The target is a JAB domain-containing protein from Tumebacillus.

Target sequence: MRAALQVPEAVLQQTFADLSRMLPEEGVGLWSGSGQEVRTWTFLPNAAGHGERRVRFTVHPQDWIQALVSSSERGEAPLALVHSHPTAPPVPSAHDRKHWYYPDLWCVIVSFADGTPRWRAFQL

Starting minibinder: QNLKLLVRIIKSIFKAYSEENDFKPDEIEEEKKEMLDLIKKSDLKLTKENMKAIVAYFKAYIKEKAEQ

Folding the sequences together gives this model.
């Protein structure tokens, strides 16, 4: 993986904490900032159907637009869409790859498979 | 104007996906209208980055709905 995103420790820990509270379901959110520097984590509700959230995520339209409004008010741009794998490694699944439509965002995956969170970033 | 362009792109995306997927037209149309209204109400600055994020979101959202 190439070294691209710069994530402050505080932001990373906020991301892990929020995503951890979703277990055993996938969590999702947005990293925003400028250039390659992440400044803000925005935790988003996983709007996927009940029973499907262990293996997929969606974001409700209102939540997505509000996240963009909030980041824009801070002078930030969206940098990464972050989601978690409760039991899978931090690599995109076949489903993740098939449904990735964000060519200008990093795909960041936080895995809880090993008990402690590990994360990786991908350009898909 | 960027809002008019965005609306045309979103409508084109919905049309293409509804023809490829067995969508429930009234459900998807209602959600499309809600999203467009949210964008207009928000006064979100339609920078290139924000427009790309909205378009990407619509594509992802529609695809997930088609699989429910």
């Amino acid at each position: 993986m190439r070294a691209a995103l710069q994530v402050p420790e505080a932001v990373l820990q906020q991301t892990f904490a929020d995503l951890s509270r979703m277990l055993p379901e996938e969590g999702v959110g947005l990293w925003s900032g400028s250039g390659q520097e992440v400044r803000t984590w925005t935790f988003l509700p996983n709007a996927a159907g009940h029973g499907e959230r262990r293996v997929r995520f969606t974001v409700h339209p209102q939540d997505w637009i509000q996240a963009l409004v909030s980041s824009s008010e801070r002078g930030e741009a969206p940098l990464a869409l972050v989601h978690s794998h409760p039991t899978a490694p931090p690599v995109p699944s076949a489903h993740d790859r098939k449904h990735w439509y964000y060519p200008d965002l990093w795909c960041v995956i936080v895995s809880f498979a090993d008990g402690t969170p590990r994360w990786r970033a991908f350009q898909l | 104007q960027n809002l008019k362009l965005l609306v045309r792109i979103i409508k084109s995306i919905f049309k293409a996906y509804s023809e490829e997927n067995d969508f429930k037209p009234d459900e998807i149309e209602e959600e499309k209208k809600e999203m467009l209204d949210l964008i207009k109400k928000s006064d979100l600055k339609l920078t290139k980055e924000n427009m790309k994020a909205i378009v990407a979101y619509f594509k992802a959202y529609i695809k997930e709905k088609a699989e429910q």

All structures and binding outcomes here are computed predictions, untested by experiment.

Problem: Judge the I39V, E64R, E67Y mutant: does predicted binding drop?

Solution: Yes, sharply. In the starting binder, Ile39 touches the target's Ile65, while Glu64 and Glu67 form salt bridges with its Arg56 and hydrogen bonds with its His95 and His99, respectively. The mutant has no reliable placement. An arginine facing that basic patch is a plausible culprit, though no mutation is isolated.

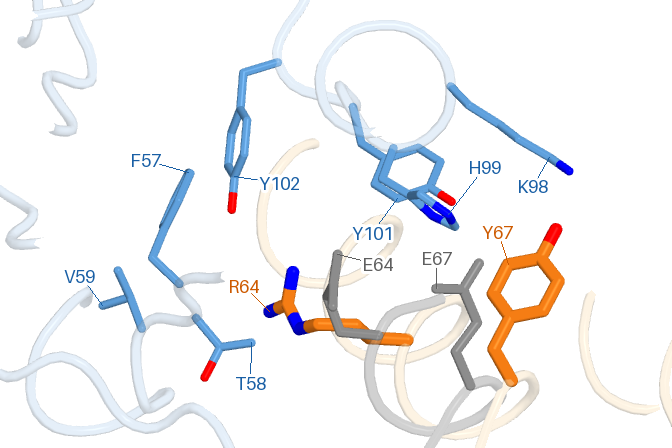
E64R and E67Y near the target's Thr58, Lys98 and His99, with old side chains gray, new ones orange and target residues blue. Throughout, dashed lines are the polar contacts of just the one model drawn; the description keeps to bonds found in a majority of the models.

Problem: Should Y57A, A60G and E67Y go into affinity maturation?

Solution: No; together they undermine predicted binding. The binder's Tyr57 lies against the target's Val59, Pro61 and Trp64, and Ala60 against its Tyr101 and Tyr102. The mutant docks uncertainly, perhaps because it gives up both that packing and Glu67's charge.

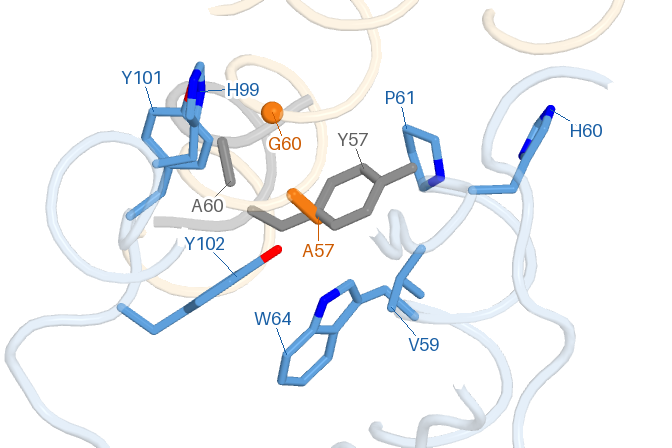
Y57A and A60G beside the target's Val59, Pro61, Trp64 and Tyr102.

Problem: Does the L38A mutant lose predicted affinity?

Solution: Yes, a great deal. Leu38, on the binder's second helix, covers the target's Gln62 and Ile65. Alanine is probably too short to do so, and no dependable pose emerges.

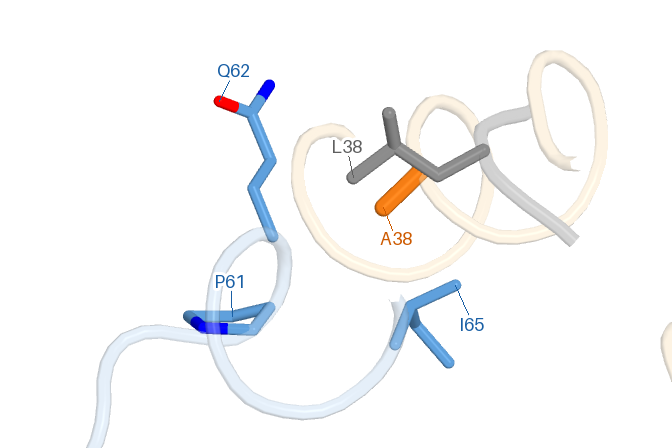
L38A with the target's Pro61, Gln62 and Ile65.

Problem: Does A53V improve modelled binding?

Solution: No, it makes it worse. Ala53, on the binder's third helix, touches the target's Leu68 and hydrogen-bonds to its Trp64 through the backbone. The mutant's position is uncertain, but a branched valine may crowd this close approach.

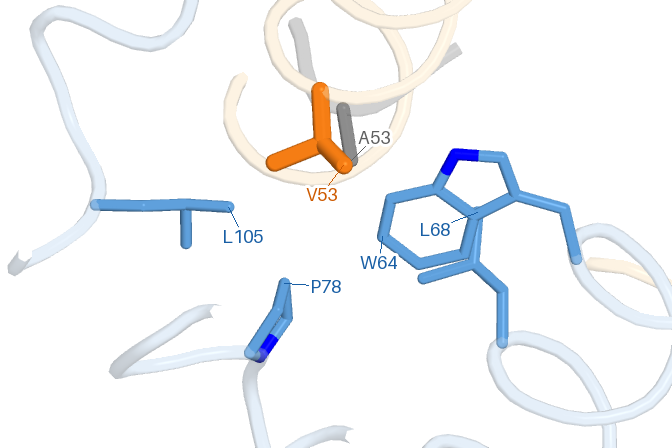
A53V near the target's Trp64, Leu68 and Pro78.

Problem: How does I54M alter predicted recognition of the target?

Solution: Recognition improves greatly. The binder's Ile54 touches the target's Ile65 and Leu68; methionine keeps both and reaches Trp64, probably because its flexible chain follows this hydrophobic surface better. The binder's Leu38 also picks up the target's Pro61, and Asn50 gains a hydrogen bond to the target's Ser72. This becomes the working design.

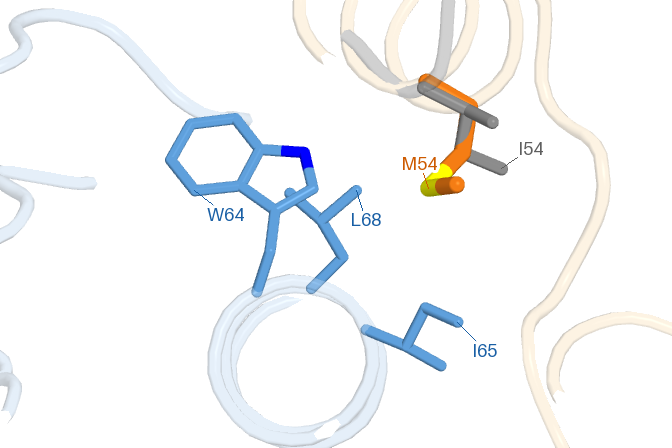
I54M against the target's Trp64, Ile65 and Leu68.

Problem: Judge the E67D mutant: does computed binding drop?

Solution: No, it holds steady. Near the binder's C-terminus, aspartate touches and hydrogen-bonds to the target's His99 just as glutamate does, so either acid seems adequate. The working design keeps Glu67.

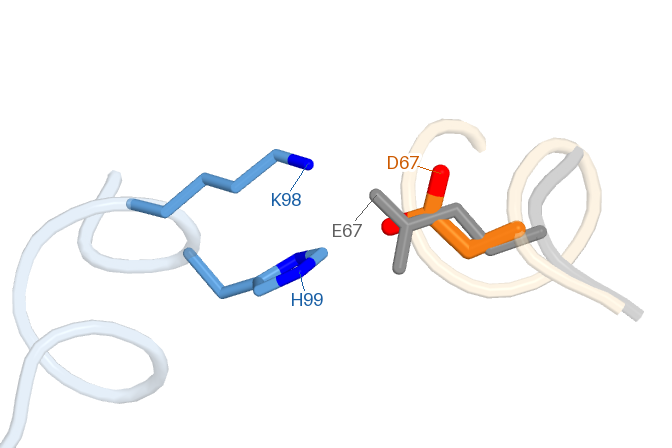
E67D beside the target's Lys98 and His99.

Problem: Is A60Y worth taking into affinity maturation?

Solution: No; predicted binding suffers badly. The binder's Ala60 nestles against the target's Tyr101 and Tyr102, whereas the mutant finds no convincing pose. The ring may not fit in this setting, or its hydroxyl may lack a partner.

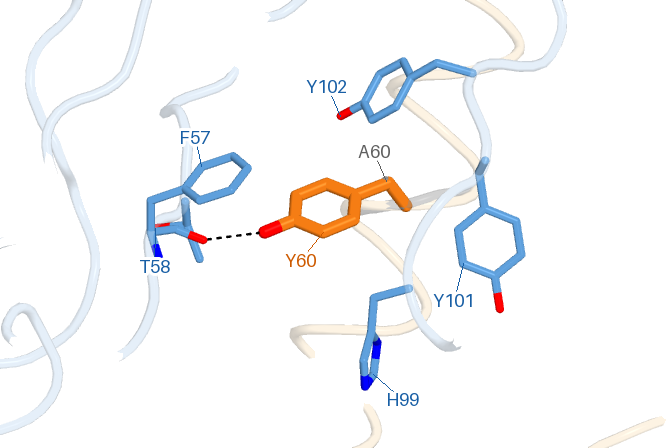
A60Y among the target's Phe57, His99, Tyr101 and Tyr102.

Problem: Does the M54Q, E67D, Q68N mutant lose modelled affinity?

Solution: Yes, heavily, and its placement is unreliable. E67D is neutral alone, and the binder's Gln68 only grazes the target's Arg56. Suspicion therefore falls on M54Q, which offers a polar amide to the target's hydrophobic Trp64, Ile65 and Leu68.

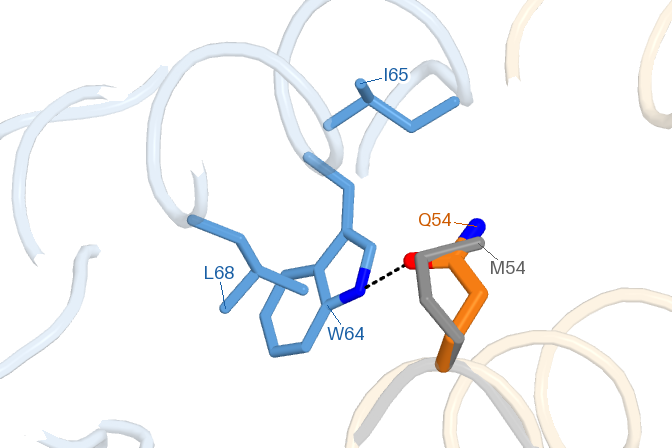
M54Q facing the target's Trp64, Ile65 and Leu68.

Problem: Do K52M, Y61K and Q68Y improve predicted binding?

Solution: No, they make it much worse. Met52 leans on the target's Asp104, which lysine only brushed, and Tyr68 makes no lasting contact. At binder position 61, ring packing on the target's Pro61 gives way to a hydrogen bond with its Thr58. The binder's Glu64 also bonds to that threonine but loses its salt bridge to the target's Arg56. The lost ring and salt bridge may both contribute.

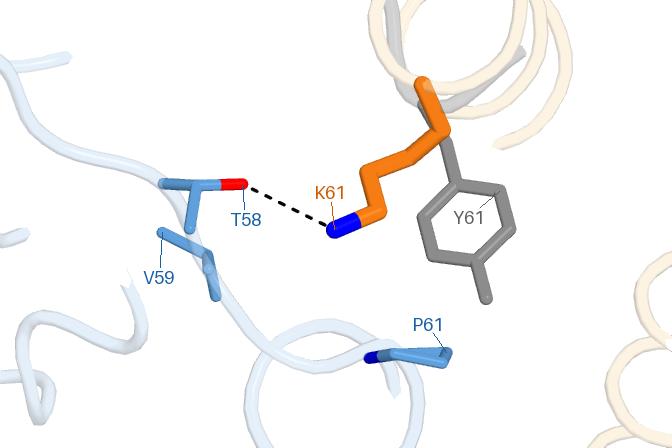
Y61K near the target's Thr58, Val59 and Pro61.

Problem: How do M35A, E49F, M54F and E67D alter computed recognition?

Solution: Recognition worsens dramatically. The binder adopts a different pose, in which positions 35, 49 and 67 let go of the target's Pro61, Ala77 and His99, respectively. Phe54 retains only the target's Ile65, losing Trp64 and Leu68. A rigid ring may fit poorly there, but the blame cannot be divided.

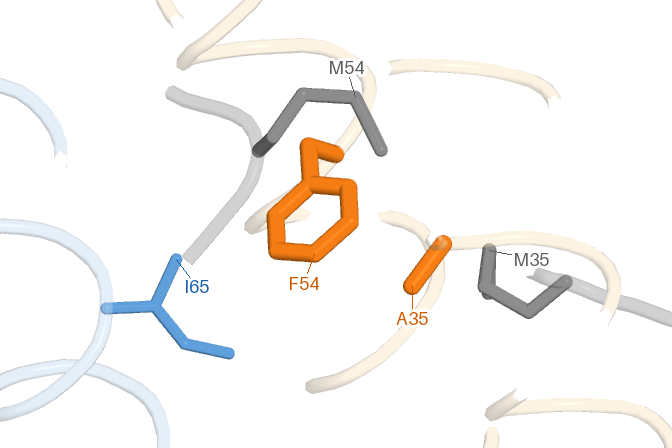
M54F and M35A with the target's Ile65, the old binder overlaid on the new pose.

Problem: Judge the A56G, A60F, K63Q mutant: does predicted binding drop?

Solution: No, it climbs. The binder's Phe60 leaves alanine's partners, Tyr101 and Tyr102, for the target's Phe57, Thr58 and His99. Gln63 shifts from the target's Tyr101 to His99, and Gly56 only skims the tyrosines, where alanine rested on Tyr102. The binder's Glu49 also meets the target's Pro78.

Why might phenylalanine suit position 60 when tyrosine does not? It has no hydroxyl to bury, and the smaller neighbours may make room. These effects are not separated, and all three mutations join the working design.

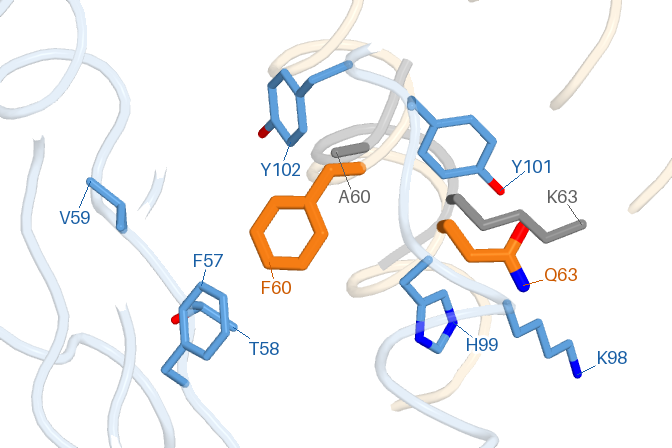
A60F and K63Q by the target's Phe57, Thr58, His99 and Tyr101.

Problem: Should F23V, M35V, I39V and Y57F go into affinity maturation?

Solution: Yes; together they boost modelled binding. Binder position 23 stays off the interface, while Val35 still touches the target's Pro61 and Val39 still grazes its Ile65. The binder's Phe57 keeps the target's Val59, Pro61 and Trp64, but gives up Tyr102 and the hydrogen bond to Val59's backbone. The binder's Phe58 gains the target's Pro61 as Leu38 loses it.

The binder's Lys45 leaves the target's Ser72, and its Asp43 is no longer near the target's Glu73. Relief of that acid-acid repulsion may help, though no single cause stands out. The working design takes all four mutations.

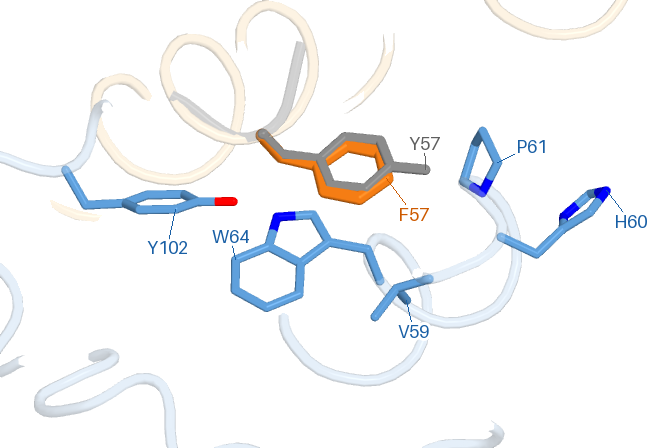
Y57F beside the target's Val59, Pro61, Trp64 and Tyr102.

Problem: Does the F57M mutant lose predicted affinity?

Solution: Yes, severely. Methionine holds the target's Val59 and Trp64 and adds Tyr102, but misses Pro61. Despite some new packing elsewhere, the binder's Val35 also loses that proline, and Glu64 and Glu67 loosen their hold on the target's His99. A flat ring at position 57 seems to steady the wider interface.

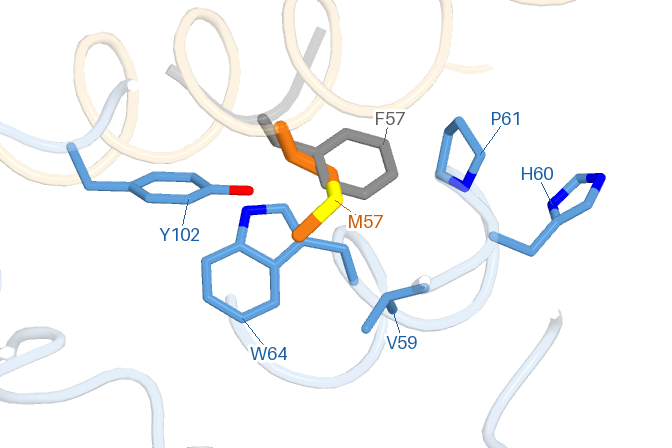
F57M with the target's Val59, Pro61, Trp64 and Tyr102.

Problem: Does K11Y improve computed binding?

Solution: No, it's roughly neutral. Neither side chain reaches the target from the binder's first helix, and a new contact between the binder's Phe57 and the target's Tyr102 brings no evident benefit. Lys11 stays.

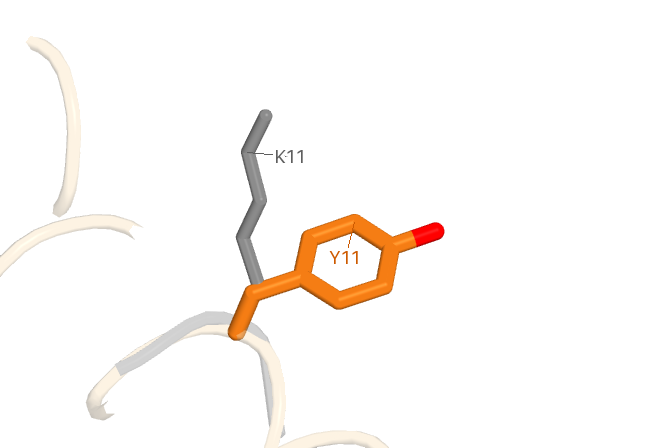
K11Y, with no target residue close enough to draw.

Problem: How does K59M alter predicted recognition?

Solution: It is essentially unchanged. Both side chains lie against the target's Tyr101, suggesting that this contact depends on the binder's long aliphatic chain more than its charge. Lys59 stays.

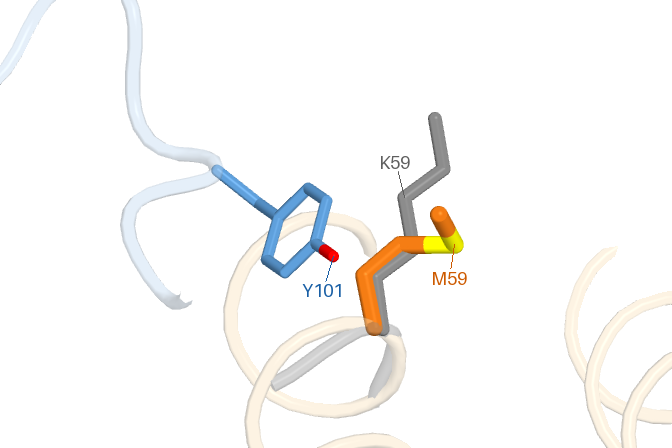
K59M next to the target's Tyr101.

Problem: Judge the K52S mutant: does modelled binding drop?

Solution: No, it stays about level. The binder's Lys52 forms a salt bridge with the target's Asp104, and serine substitutes a hydrogen bond, which apparently serves as well. Lys52 is retained.

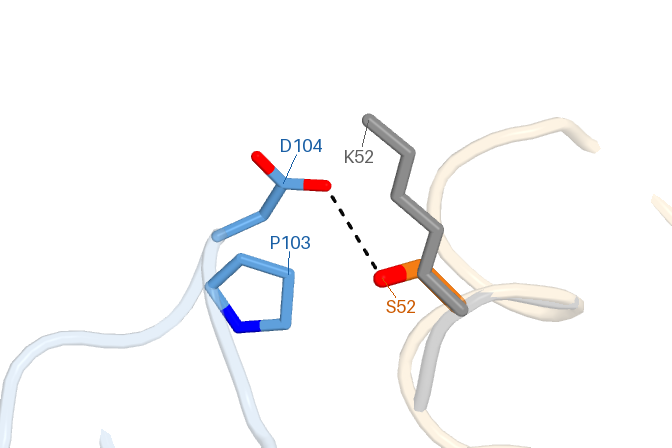
K52S near the target's Pro103 and Asp104.

The best design overall carries F23V, M35V, I39V, I54M, A56G, Y57F, A60F and K63Q. Its interface is confidently modelled, and its predicted binding is far better than the starting binder's.

Final sequence: QNLKLLVRIIKSIFKAYSEENDVKPDEIEEEKKEVLDLVKKSDLKLTKENMKAMVGFFKFYIQEKAEQ

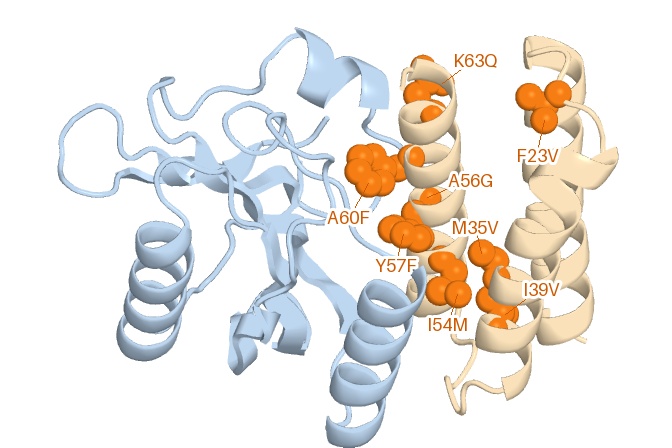
The final complex, with the target pale blue, the binder pale orange and side chains that differ from the start as orange spheres.

So what does this target want? The predictions favor hydrophobic cover for its Val59, Pro61, Trp64, Ile65 and Leu68, mostly from the binder's third helix. That means a small residue at binder position 53, a flexible methionine at 54 and an aromatic ring at 57, supported by Leu38, Leu44, Phe58 and Tyr61. Phenylalanine at 60, accompanied by Gly56 and Gln63, extends the packing to the target's Phe57 and His99.

They also favor acids at binder positions 64 and 67, facing the target's Arg56, His95, Lys98 and His99. Positions 11, 52 and 59 tolerate the single swaps tried. Avoid alanine at 38, valine at 53, methionine at 57 and a lone change to tyrosine at 60. Glutamine or phenylalanine at 54, lysine at 61 and arginine at 64 also look risky, though each appears only alongside other mutations.